Researcher: The target is a CARD domain-containing protein from Siluroidei, possibly just one domain of it: METVRKNKVFLIDTLSADASIVLQHVQNDNIITRRDYNNLNQPNHTHEQIIIKLLDNVTNKGNDACHKFLQMLEKEELQEIFPQLKELFTPDHTSAERESRPAMAQATNQGKGD

The starting nanobody, numbered sequentially along its chain, is: QVQLVESGGGLVQAGGSLRLSCGASGTTSVFDRMGWYRQASGKQRELVASINIDGSTYYADSVKGRFTISRDNAKNTVYLQMNSLKPEDTAVYYCKASEDQEPDVSEYWGQGTQVTVSS

Modeller: Every structure and binding outcome here is a computational prediction, not a measurement.

Researcher: The first variant pairs Tyr58Phe in the binder's CDR2 with Glu107Ser in CDR3. How does it fare?

Modeller: It is a predicted gain and becomes the incumbent. Phe58 rests against the target's helical Ile21 and Gln24, as tyrosine did, and Ser107 keeps the hydrogen bond to target Asn30. Nearby contacts rearrange, with binder Leu47 now reaching target His25 and Glu77. Neither substitution can be credited alone.

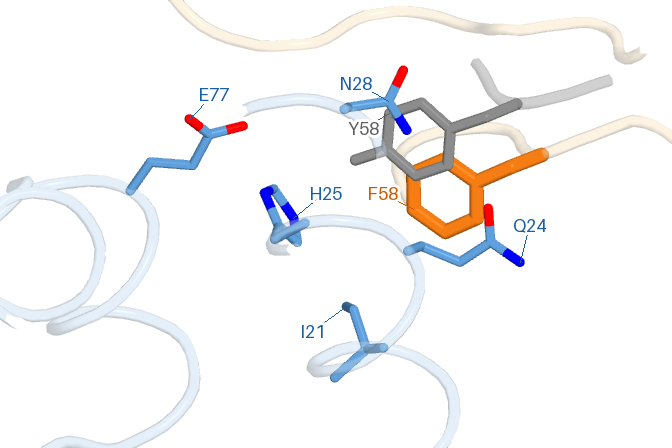
Tyr58Phe is shown near Ile21 and Gln24, with the old side chain gray, the new one orange and target residues blue. Dashes in these pictures mark polar contacts in a single prediction; the text follows the consensus of the predictions, so the two can differ.

Researcher: What about Val105Ile in CDR3?

Modeller: That gives a predicted loss, so valine stays. Both side chains lie against the target's loop residues Asn30 and Thr33, and the contacts don't explain the difference.

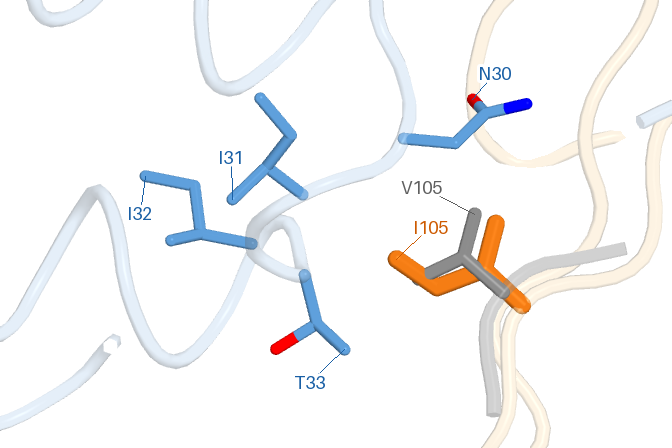
Val105Ile is shown with target Asn30, Ile32 and Thr33.

Researcher: And Ser98Asp, also in CDR3?

Modeller: The predicted loss is large. Ser98 hydrogen-bonds to target Asn30, but with aspartate no reliable binding arrangement emerges. A larger, charged group may be hard to accommodate there.

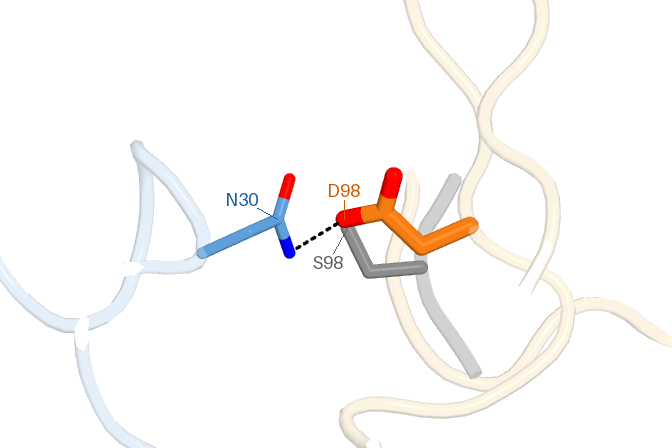
Ser98Asp is shown with target Asn30.

Researcher: What does Ser98Ala do?

Modeller: Predicted binding is essentially unchanged, and the incumbent keeps serine. Alanine gives up the hydrogen bond and only grazes target Asn30, which suggests that being small matters more here than having a hydroxyl.

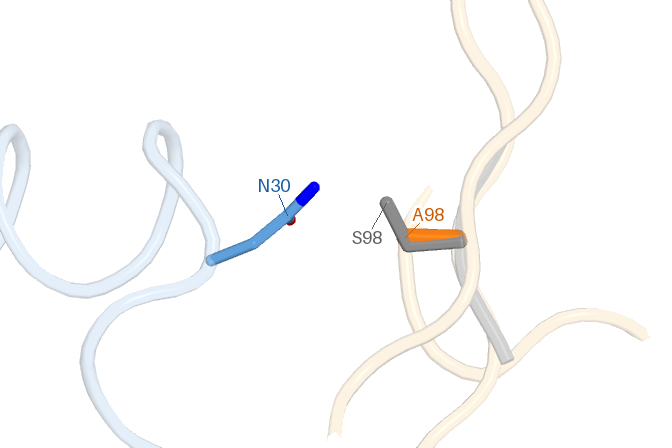
Ser98Ala is shown beside target Asn30.

Researcher: Next is Asp100Glu, further along CDR3.

Modeller: A predicted gain makes this the new incumbent. Like aspartate, glutamate sits against target Thr33 and Arg34 and hydrogen-bonds to the Arg34 backbone. Its extra methylene might let it reach more comfortably, but the contacts reveal no clear cause.

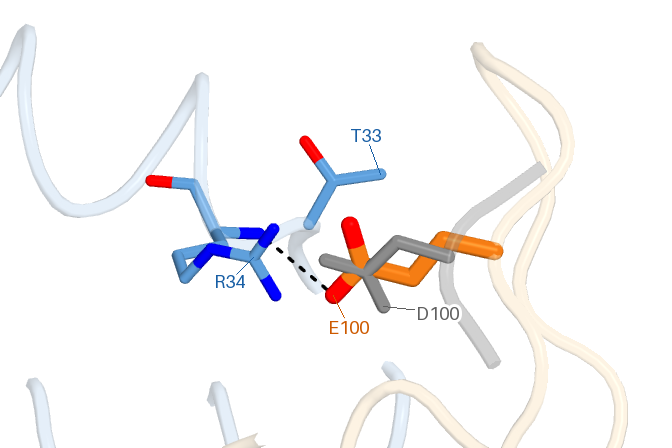
Asp100Glu is shown with target Thr33 and Arg34.

Researcher: How about Phe58Asn together with Glu100Asp?

Modeller: Together they bring a large predicted loss, with no dependable placement of the binder. Asparagine replaces the ring that covered target Ile21 and Gln24, while aspartate shortens the side chain at target Arg34. Earlier designs docked with Asp100, so I suspect position 58, though the pair doesn't isolate it.

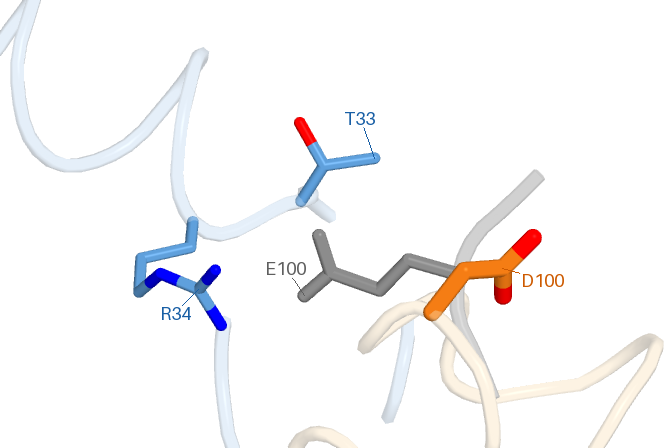
Glu100Asp is shown near target Thr33 and Arg34.

Researcher: And Phe58Ala by itself?

Modeller: Again the predicted loss is large, and the binder's position becomes uncertain. A methyl group cannot cover target Ile21 and Gln24 as a phenyl ring does, so this patch of helix probably needs a broad, nonpolar partner.

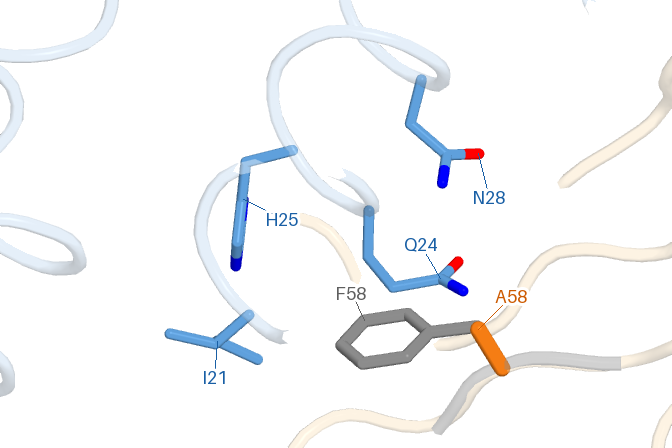
Phe58Ala is shown with target Ile21, Gln24, His25 and Asn28.

Researcher: What happens with Arg33Leu in CDR1?

Modeller: It yields a predicted gain and takes over as incumbent. Arginine hydrogen-bonded to the target's Gln27 backbone and to Asn30, while leaning on Gln27 and Asn28. Leucine keeps only the packing, but binder Asn52 now bonds to Gln27 and binder Lys96 to Asn30. A compact nonpolar residue may let those neighbours serve the target's amides instead. Meanwhile, binder Glu102 and Val105 lose touch with target Thr33.

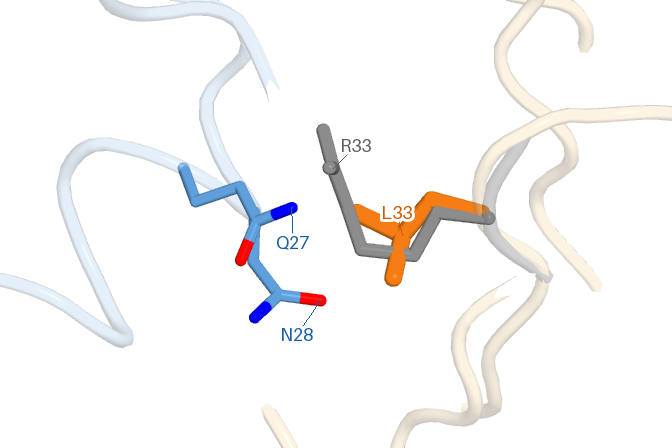
Arg33Leu is shown with target Gln27 and Asn28.

Researcher: What about Ser98Tyr?

Modeller: A large predicted loss follows, and the complex cannot be modelled with confidence. The bulky ring probably doesn't fit where serine's hydroxyl met target Asn30.

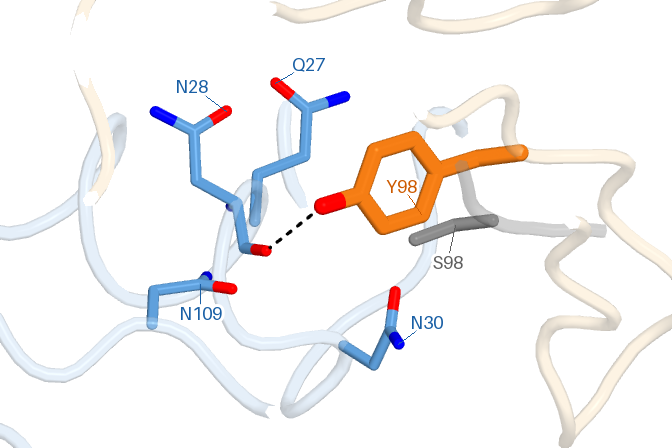
Ser98Tyr is shown near target Gln27, Asn28 and Asn30.

Researcher: How does Val105Ile do on the present incumbent?

Modeller: This time it is a predicted gain, and it is carried forward. Valine was now touching only target Asn30, whereas isoleucine spans both Asn30 and Thr33. The extra carbon plausibly recovers the contact that went with Arg33Leu. Earlier, valine already reached both, so the substitution's value seems to depend on its surroundings.

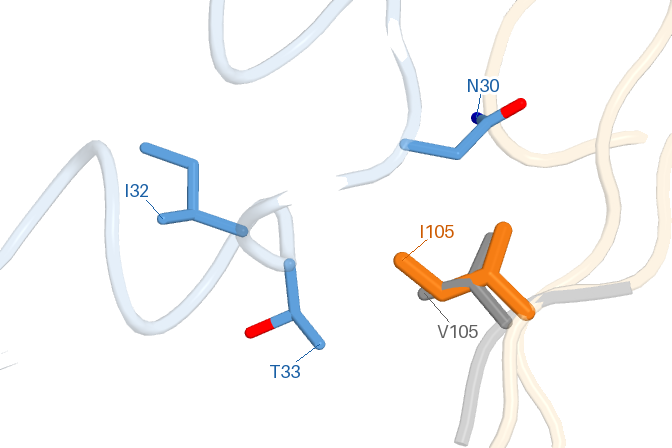
Val105Ile is shown beside target Asn30, Ile32 and Thr33.

Researcher: Consider Leu33Phe with Ser98Phe.

Modeller: The pair produces a large predicted loss and no trustworthy docking. Rings replace both the leucine against target Gln27 and Asn28 and the serine at target Asn30. Crowding at 98 would match the tyrosine result, but the effect of Phe33 cannot be separated out.

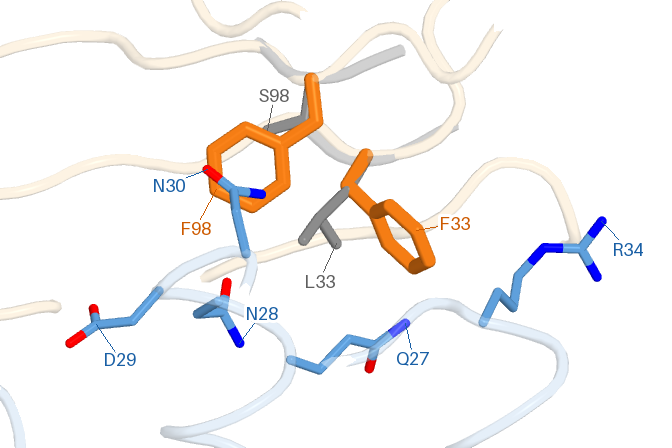
Leu33Phe and Ser98Phe are shown with target Gln27, Asn28 and Asn30.

Researcher: And Phe58Tyr with Ser98Arg?

Modeller: That is a large predicted loss. Tyr58 still covers target Ile21 and Gln24. Arg98 trades serine's bond to target Asn30 for bonds to the backbones of Gln27 and Ile32, the binder shifts, and its Lys96 lets go of Asn30. The long arginine may be displacing the binder, although tyrosine could contribute too.

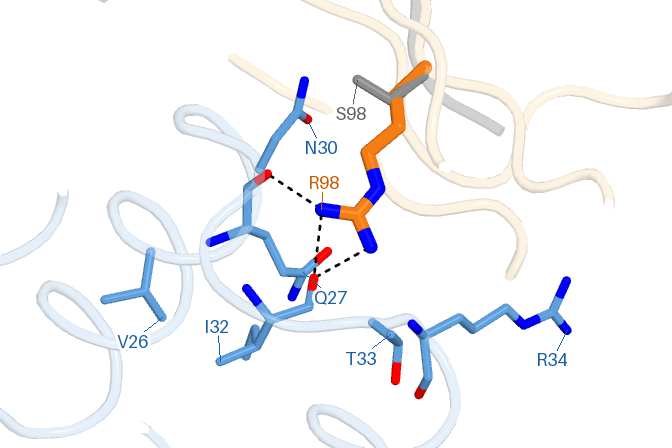
Ser98Arg is shown with target Gln27, Asn30 and Ile32.

Researcher: What does Ile105Gly do?

Modeller: It causes a large predicted loss. Where isoleucine lay across target Asn30 and Thr33, glycine makes no lasting contact. The binder moves, and its Glu100 loses Thr33 and the Arg34 backbone bond, while its Gln101 settles against Gln27, Thr33 and Arg34. Isoleucine's bulk probably helps hold CDR3 in place, and glycine's flexibility may loosen it further.

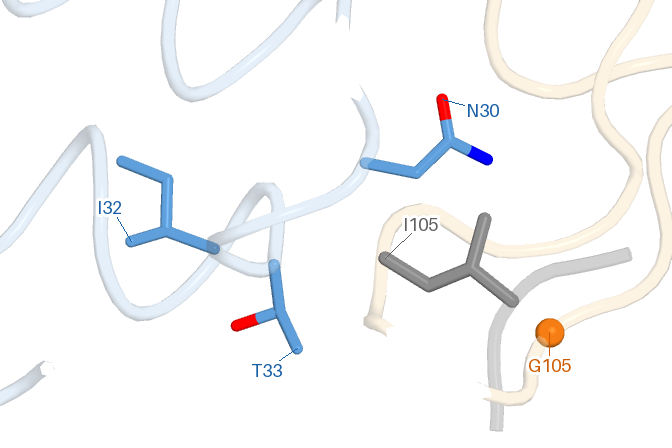
Ile105Gly is shown with target Asn30, Ile32 and Thr33.

Researcher: And Lys96Gly, at the base of CDR3?

Modeller: The predicted loss is large, leaving no well-defined complex. Lysine donates hydrogen bonds to the target's Asn28 backbone and to Asn30, where a helix gives way to a loop. Glycine has no side chain to do either, so an anchor has likely gone.

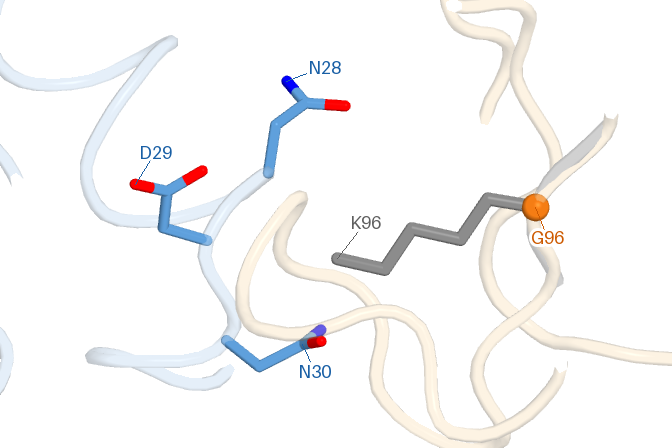
Lys96Gly is shown near target Asn28, Asp29 and Asn30.

Researcher: How about Phe58Leu with Ser98His?

Modeller: This combination suffers a large predicted loss. Leucine still meets target Ile21 and Gln24, and histidine keeps the bond to target Asn30 while pressing on it and Asn28. Yet the binder shifts, and its framework residues Gln44 and Glu46 lose target Glu76 and Glu77. Either substitution could be responsible, and preserving local contacts evidently doesn't guarantee the overall fit.

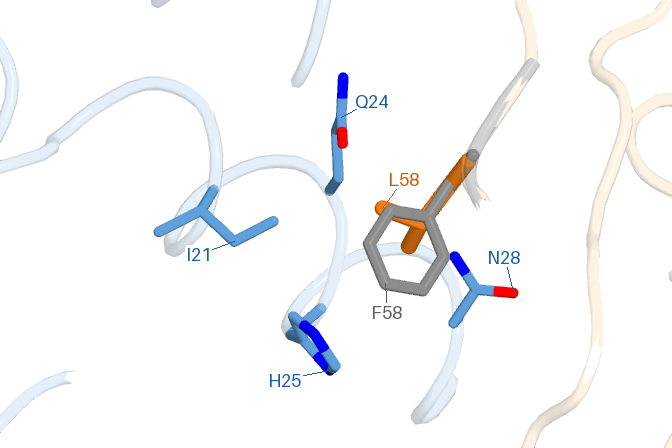
Phe58Leu is shown with target Ile21, Gln24, His25 and Asn28.

Researcher: What about Ile105Leu?

Modeller: It is a predicted loss, so isoleucine stays. Leucine touches the same target residues, Asn30 and Thr33. Branching nearer the backbone may suit this spot, but the contacts don't distinguish the two.

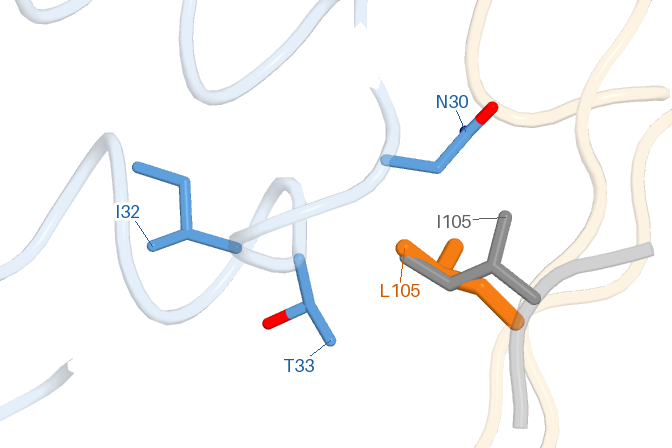
Ile105Leu is shown with target Asn30, Ile32 and Thr33.

Researcher: And Leu33Val with Ser98Val?

Modeller: They give a large predicted loss, without a convincing bound arrangement. Val33 may fall short of target Gln27 and Asn28, while Val98 puts a branched, nonpolar group where serine bonded to target Asn30. Their effects can't be separated.

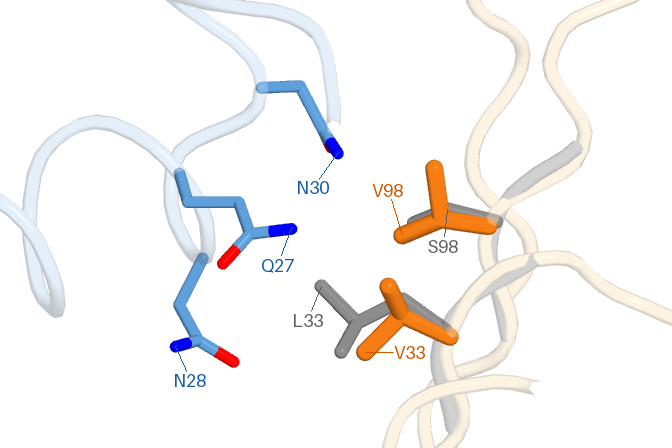
Leu33Val and Ser98Val are shown with target Gln27, Asn28 and Asn30.

Researcher: Which design comes out best overall?

Modeller: The incumbent carrying Arg33Leu, Tyr58Phe, Asp100Glu, Val105Ile and Glu107Ser. It shows a large predicted gain over the start, and its interface is modelled with confidence.

Its sequence is: QVQLVESGGGLVQAGGSLRLSCGASGTTSVFDLMGWYRQASGKQRELVASINIDGSTFYADSVKGRFTISRDNAKNTVYLQMNSLKPEDTAVYYCKASEEQEPDISSYWGQGTQVTVSS

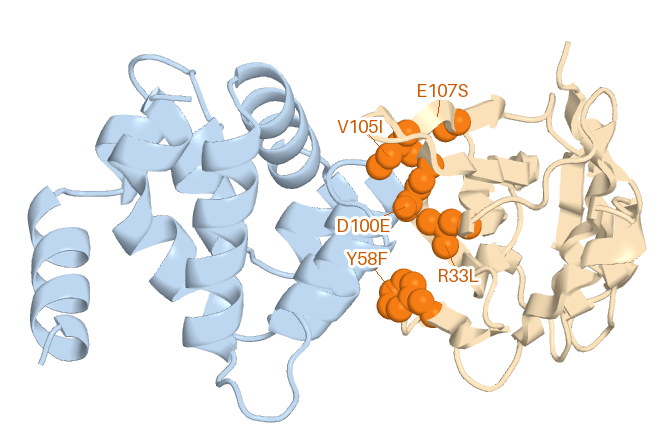
The final complex shows the target in pale blue, the binder in pale orange and the side chains that differ from the start as orange spheres.

Researcher: So what does this target want from a binder?

Modeller: The predictions favor hydrogen-bond partners for the target's Gln27, Asn28 and Asn30, flanked by well-fitted nonpolar side chains. Binder Lys96 supplies central bonds, supported by Tyr37, Ser50 and Asn52, which were never varied. Around them, the favored choices are an aromatic ring at 58 over target Ile21 and Gln24, leucine at 33 against Gln27 and Asn28, and glutamate at 100 by Thr33 and Arg34. Isoleucine at 105 is preferred across target Asn30 and Thr33, though only once Leu33 and Glu100 are present.

Binder position 98 is best kept small, as serine or alanine, since every variant with something larger there is a large predicted loss. The predictions also argue against stripping the side chains from 58, 96 or 105, and against assuming that more hydrogen bonds from one residue mean a better fit.